The target is a DUF493 domain-containing protein from Bacteroidota, or possibly one domain of it: MKDVFEGLKEKLQDQEWPAVYFFKFVCPNDNETVAKVVAHFNEESEIEYHNSRTGKYVSVSVKELMLDVDSIIDIYQKVATIKGVIAL

The starting binder is a nanobody (VHH) of 117 residues: QLQLVESGGGLVQAGGSMRLSCAASGFTLKYYVGWHRQAPGKQRELVAKIELGLPFYDDSVKGRFTISRDNTKNTVYLQMNSLKVEDTAVYYCAALDITFDDFDLYWGQGTQVTVSS

The predicted pose of the binder on its target:
Amino acid sequence: MKDVFEGLKEKLQDQEWPAVYFFKFVCPNDNETVAKVVAHFNEESEIEYHNSRTGKYVSVSVKELMLDVDSIIDIYQKVATIKGVIAL
Amino acid sequence: QLQLVESGGGLVQAGGSMRLSCAASGFTLKYYVGWHRQAPGKQRELVAKIELGLPFYDDSVKGRFTISRDNTKNTVYLQMNSLKVEDTAVYYCAALDITFDDFDLYWGQGTQVTVSS
């Protein structure tokens, strides 16, 4: 599990930090699942929501200032434990 | 018009190998793709996926299965090595096409994999 993000970590370290990072997730359209994802971000973060055409899913887009690559990977690892959420 | 078609299943002896294919038509396998399986009497479970451009595997198949994607053929593969009787299941591919507001998973009809001892 930890080793799977190593390639992403290396790619992200090619740029300078801190920087604004754009997260995007596709979630089942239920309040509990969306809340679990959003809880990992600052309340002041800019969050955009869009429903799928069927309404079965919602995309959650978050723009947040990230201090380093490890904090980005930490968020991906934590969100990966939430059933049905797809990181883009 | 949107289709996912699995192929490559069949009967194989324990310890053997098999490669499953899933060809997409009507959309591009660009973002999320995954393989799931359903054994008799059990719920469908994730086997492997490509997410964030990275492969992820269920613990039960790590080191034995490899997911890959060939963008020129719009096809995703599951290479299965060191097969066990417990791997017997119907295998389904799934994909998420992100175009406008269509985020639903598309599923194939499945291909049977039977591992004999």

The site combines hydrophobic and polar surfaces. Val4, Phe5 and Leu8 lie near the target's N-terminus, and Ile86, Ala87 and Leu88 form its C-terminal tail. A target helix contributes Tyr76 and a strand contributes Val26, while the largely polar stretch from His50 to Ser59 runs from a strand through a loop into another strand. Residues are numbered sequentially along each chain, without an antibody numbering scheme. All complex structures, and the binding effects judged from them, are computed rather than measured.

The first step puts threonine in place of Pro55, a CDR2 residue that only grazes the target's Val4. The variant is predicted to bind better and becomes the parent sequence, on which further mutations are made. Threonine has the same marginal contact, so the contacts do not explain the gain. Freeing the backbone from the proline ring may help the neighboring binder residues settle.

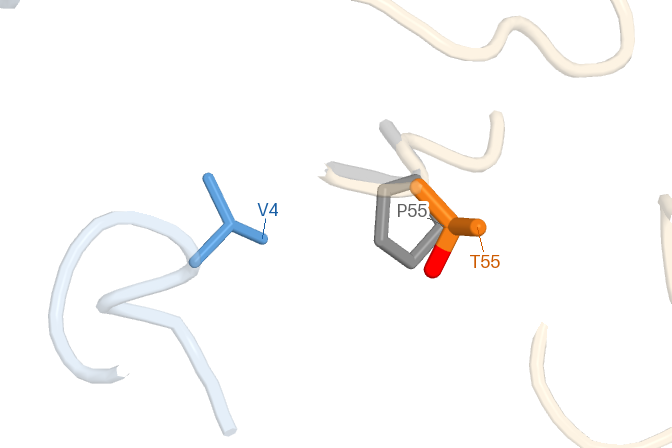
Threonine in place of Pro55 near target Val4, with the old side chain gray, the new one orange and the target blue. These views use one predicted model apiece and draw its polar contacts as dashes; only those that persist from model to model count as bonds in the text.

Next comes proline in place of Leu54, which rests against the target's Val4, Phe5 and Leu8. Computed binding goes down sharply, and leucine stays. The variant cannot be placed reliably on the target. Proline probably both shortens the reach toward this hydrophobic patch and constrains CDR2.

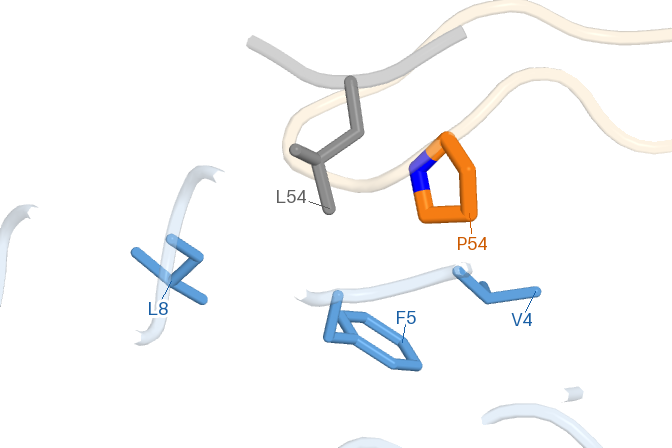
Proline in place of Leu54, with target Val4, Phe5 and Leu8.

In CDR1, glutamine takes the place of Tyr32, which packs against the target's Ile86. This is expected to hurt greatly and is not kept. No dependable complex emerges, perhaps because a flexible amide cannot give isoleucine the broad surface that an aromatic ring offers.

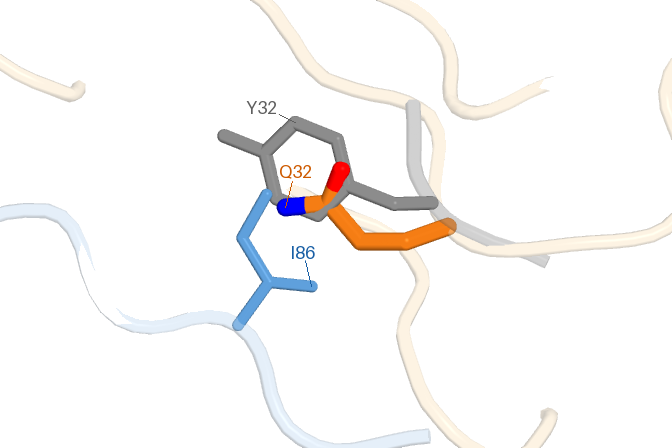
Glutamine in place of Tyr32, beside target Ile86.

The following step combines isoleucine in place of Tyr32 with asparagine in place of Asp104. The tyrosine meets target Ile86, while the CDR3 aspartate hydrogen-bonds to target Ser52 and Thr54. By the model, the variant is far less likely to bind, and both mutations are dropped. Its position on the target is uncertain, and the cause could be the lost ring, the lost charge or both.

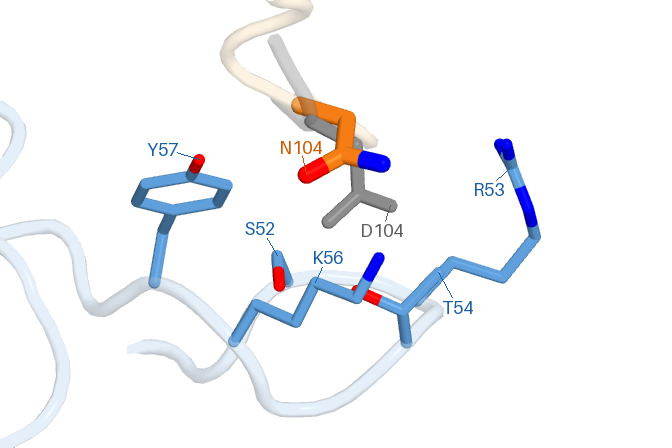
Asparagine in place of Asp104, with target Ser52, Arg53, Thr54, Lys56 and Tyr57.

Another pair puts glutamate in place of Tyr32 and glycine in place of Leu54, changing the residues that meet target Ile86 and the N-terminal patch, respectively. The modelled interface deteriorates severely, and the parent sequence stands. No convincing binding arrangement is found. A charge beside isoleucine and a missing hydrophobic side chain are both plausible penalties, but their shares cannot be separated.

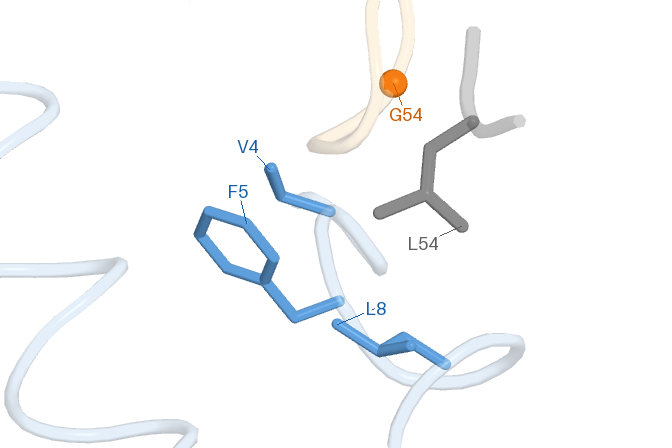
Glycine in place of Leu54, with target Val4, Phe5 and Leu8.

Glycine in place of Tyr32 removes the side chain that lies against target Ile86. The variant is predicted to bind much worse, so tyrosine remains. Again the complex is poorly defined. Together with the glutamine result, this suggests that the ring matters for packing or for holding CDR1 in shape.

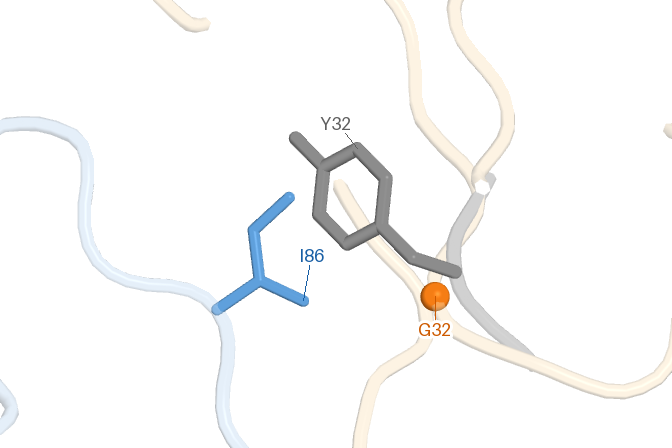
Glycine in place of Tyr32, beside target Ile86.

In CDR3, valine takes the place of Phe103, which touches the target's Val26, His50 to Ser52, and Tyr57 to Ser59. Computed binding is about the same, and the parent sequence keeps phenylalanine. Valine reaches only target Val26, while the binder's Leu105 gains contact with target Ile86. That may compensate, or the ring's many contacts may contribute less than their extent suggests.

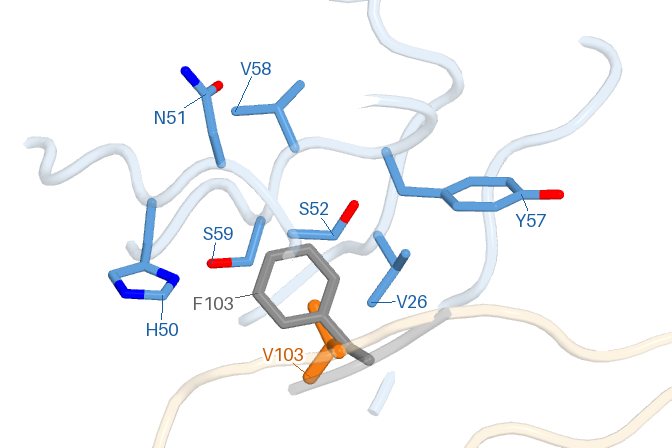
Valine in place of Phe103, with target Val26, His50 to Ser52, and Tyr57 to Ser59.

Tryptophan in place of Phe56 enlarges the CDR2 ring that sits on the target's Val4 and Phe5. The mutation is expected to hurt and is set aside. Tryptophan merely brushes Val4, and the binder's Leu96 loses contact with target Ile86. The larger ring probably fits poorly here and shifts the binder.

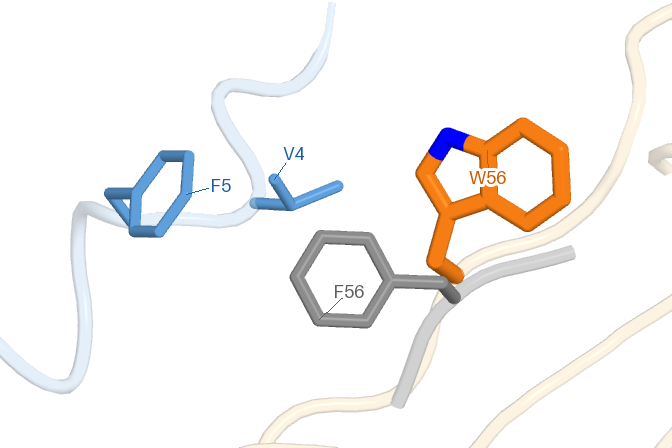
Tryptophan in place of Phe56, with target Val4 and Phe5.

Aspartate in place of Leu105 brings a charge to a CDR3 position that leans on the target's Tyr57. Predicted binding is essentially unchanged, and leucine is retained. Aspartate still touches Tyr57, hydrogen-bonds to it and forms a salt bridge with target Lys56, while the binder's Glu51 shifts its packing from target Ala87 to Ile86. The new bonds may only repay the cost of stripping water from the carboxylate.

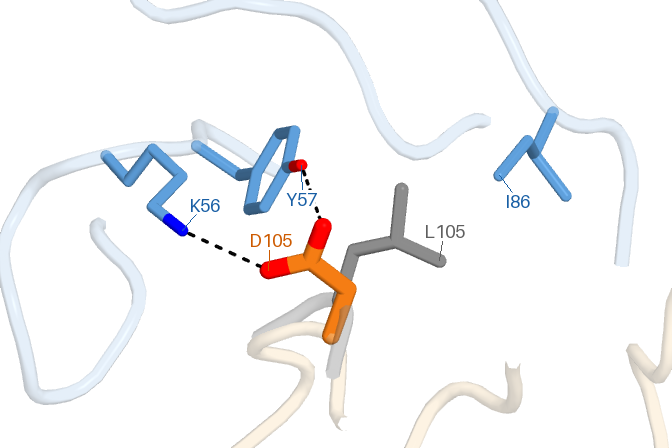
Aspartate in place of Leu105, with target Lys56, Tyr57 and Ile86.

Arginine in place of Glu51 reverses the charge of a CDR2 residue that touches target Ala87 and hydrogen-bonds to its backbone. Computed binding falls steeply, and glutamate stays. No trustworthy complex is predicted. A carboxylate can accept a hydrogen bond from a backbone NH, whereas arginine's longer side chain is a donor, so this link to the tail is probably lost.

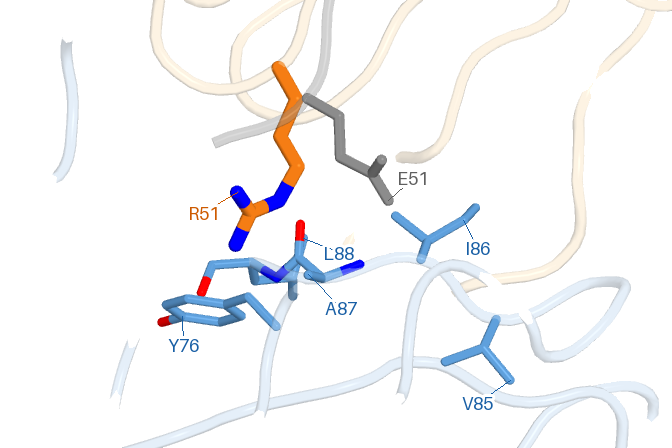
Arginine in place of Glu51, laid onto the earlier design's pose, with target Tyr76 and Val85 to Leu88.

Asparagine then takes the place of Asp102, a CDR3 residue that forms a salt bridge with the target's Arg53. The modelled interface improves, and the mutation joins the parent sequence. Asparagine packs against Arg53 and hydrogen-bonds to its backbone. An exposed salt bridge to a flexible side chain is often worth little, and a backbone bond may locate the loop more precisely.

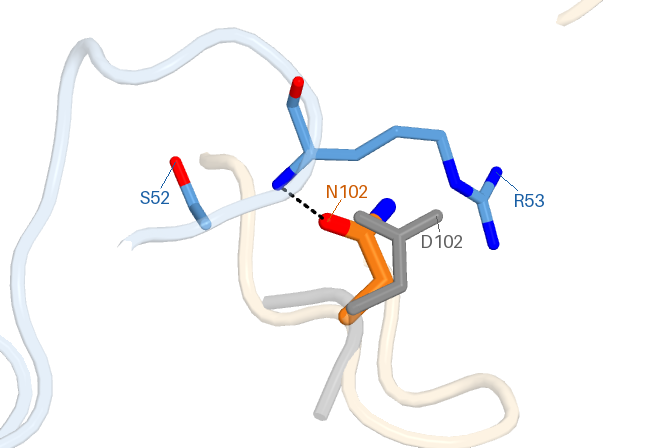
Asparagine in place of Asp102, with target Ser52 and Arg53.

The next step pairs serine in place of Asn102 with glutamine in place of Asp104. Both old residues bond to the backbone of target Arg53, and the aspartate also bonds to target Ser52 and Thr54 and touches Tyr57. The variant is predicted to bind worse and is not kept. Serine still hydrogen-bonds to Arg53, and glutamine to Ser52 and Thr54, but neither holds the Arg53 backbone. Binder Asp97 and Phe103 gain bonds to that arginine, while binder Leu96 leaves target Ile86. The lost backbone bonds or the lost charge may outweigh the gains, though neither mutation is isolated.

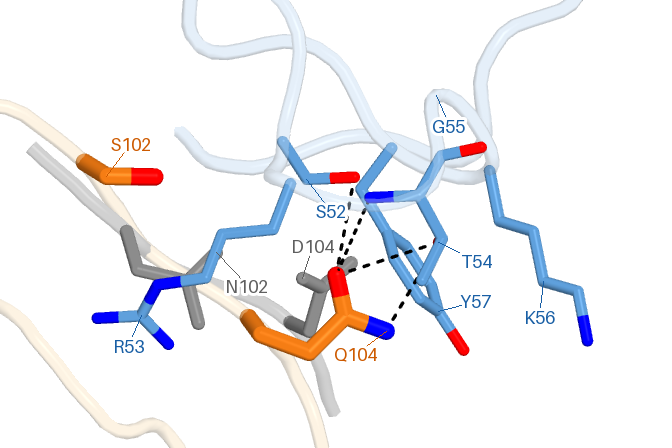
Serine in place of Asn102 and glutamine in place of Asp104, with target Ser52 to Tyr57.

Isoleucine in place of Leu52 moves the branch point of a CDR2 side chain lying against the target's Tyr76, Ala87 and Leu88. By the model, binding becomes less likely, and leucine remains. Isoleucine touches the same residues, so the contacts offer no explanation. Branching next to the backbone may fit less comfortably.

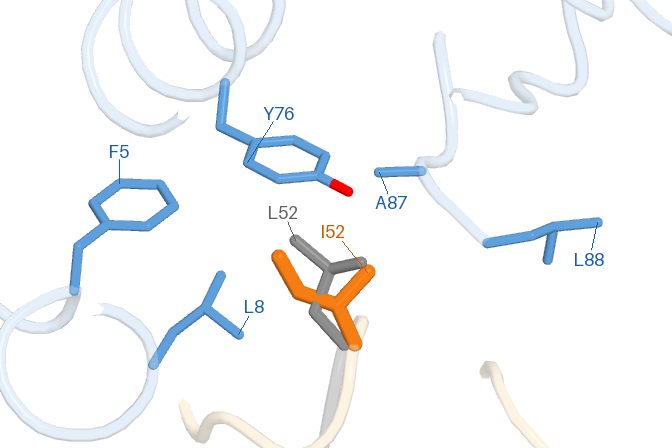
Isoleucine in place of Leu52, with target Phe5, Leu8, Tyr76, Ala87 and Leu88.

Isoleucine in place of Asp104 puts a hydrocarbon where the parent sequence hydrogen-bonds to target Ser52, Arg53 and Thr54. The modelled interface deteriorates greatly, and the mutation is dropped. Isoleucine makes no consistent contact with the target, probably because this loop needs a polar partner that accepts hydrogen bonds.

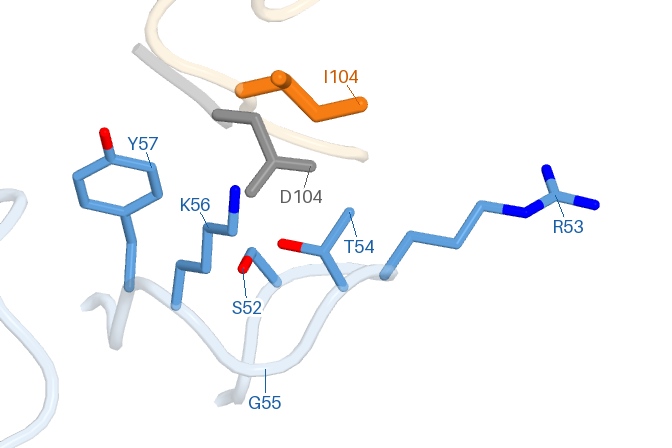
Isoleucine in place of Asp104, with target Ser52 to Tyr57.

Valine in place of Phe56 sets a smaller side chain where the ring meets target Val4 and Phe5. Computed binding goes down, and phenylalanine stays. Valine keeps Val4 but loses Phe5. Since tryptophan also loses that contact, phenylalanine appears to have the size and shape to engage both.

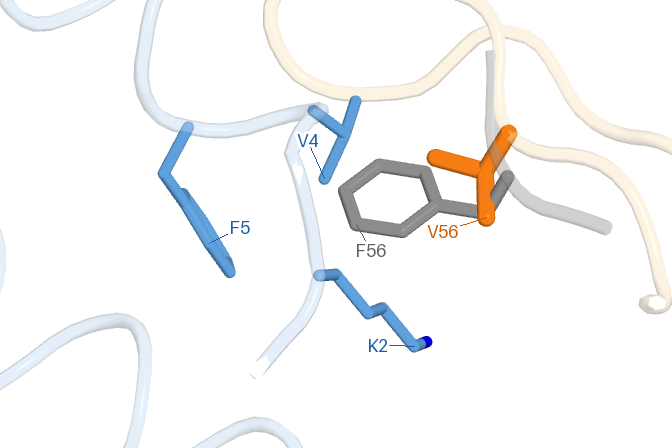
Valine in place of Phe56, with target Lys2, Val4 and Phe5.

Aspartate in place of Tyr31 comes together with glutamate in place of Asp104. The CDR1 tyrosine only skims target Leu88, while Asp104 bonds to the target's Ser52 to Thr54 loop and touches Tyr57. The pair is expected to help, and both mutations enter the parent sequence. Binder Asp31 remains peripheral. Glu104 keeps the bonds to target Ser52, Thr54 and the Arg53 backbone, but gives up the Thr54 backbone and Tyr57, and binder Leu96 loses target Ile86. These contacts do not account for the gain, and neither mutation can be credited alone.

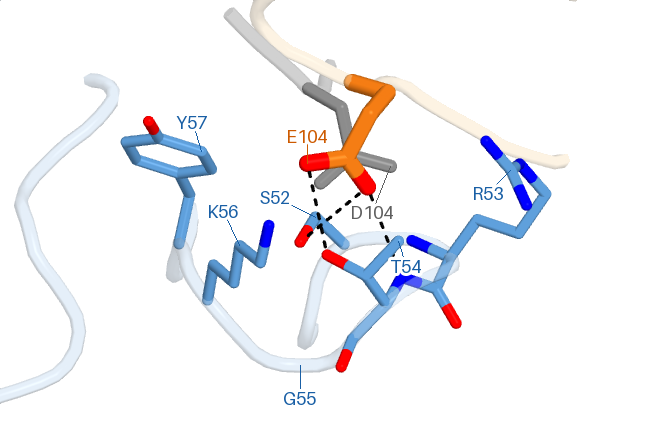
Glutamate in place of Asp104, with target Ser52 to Tyr57.

Leucine in place of Tyr32 and arginine in place of Glu51 change the partners of target Ile86 and Ala87, respectively. The variant is predicted to bind far worse, leaving the parent sequence unchanged. It finds no reliable position on the target. Arginine alone has a similar effect, so the step says little about leucine.

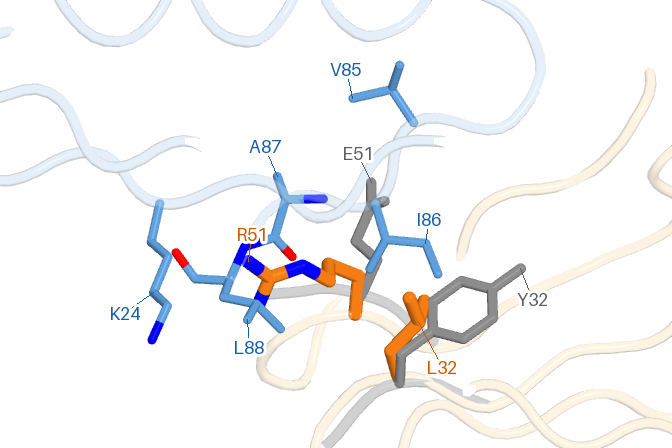
Leucine in place of Tyr32 and arginine in place of Glu51, laid onto the earlier design's pose, with target Lys24 and Val85 to Leu88.

Aspartate in place of Leu105 returns in the current parent sequence, where the leucine touches target Ile86 as well as Tyr57. Computed binding goes down, and leucine is kept. Aspartate again bonds to target Lys56 and Tyr57 but does not reach Ile86, which binder Leu96 picks up. Target Leu88 gains contact with binder Asp31 and loses it with Ile98. Leucine's additional packing in this background may explain why a previously neutral mutation now carries a cost.

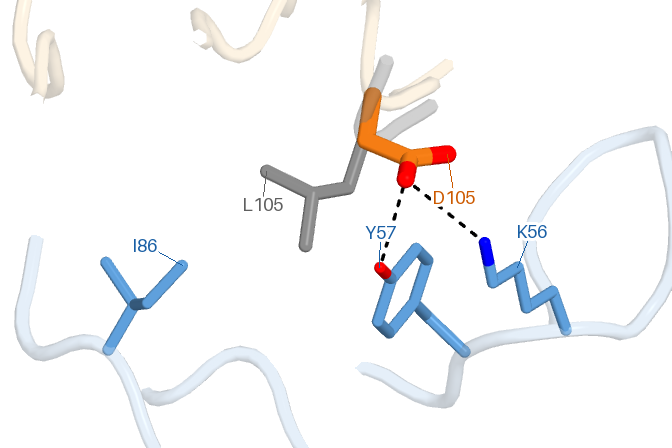
Aspartate in place of Leu105, with target Lys56, Tyr57 and Ile86.

The best design carries Asp31, Thr55, Asn102 and Glu104 and has a confidently modelled interface. It is predicted to bind far better than the start: QLQLVESGGGLVQAGGSMRLSCAASGFTLKDYVGWHRQAPGKQRELVAKIELGLTFYDDSVKGRFTISRDNTKNTVYLQMNSLKVEDTAVYYCAALDITFDNFELYWGQGTQVTVSS

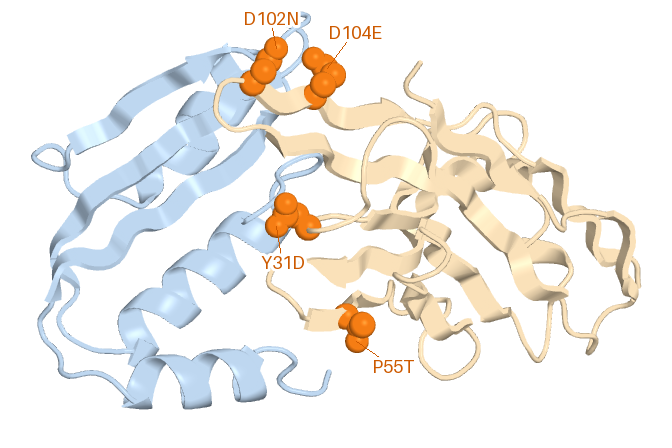
The whole final complex, with the target pale blue, the binder pale orange and the side chains that differ from the start as orange spheres.

Against this target, the predictions favor closely fitted hydrophobic side chains supported by hydrogen bonds to the backbone. At the target's tail, they favor the binder's aromatic Tyr32 on Ile86, its Glu51 bonded to the backbone of Ala87, and its Leu52 against Tyr76, Ala87 and Leu88. The N-terminal patch is best served by binder Leu54 and Phe56, with threonine preferred to proline between them.

At the target's polar loop, the predictions favor asparagine at binder position 102 and a carboxylate at 104, with glutamate tested only alongside Asp31. Binder position 103 tolerates a smaller hydrophobic residue, and position 105 gains nothing by trading leucine for a salt bridge. The changes to avoid, by the model, are removing the binder's ring at 32, reversing the charge at 51, isoleucine at 52 or 104, proline at 54, and a larger or smaller side chain at 56.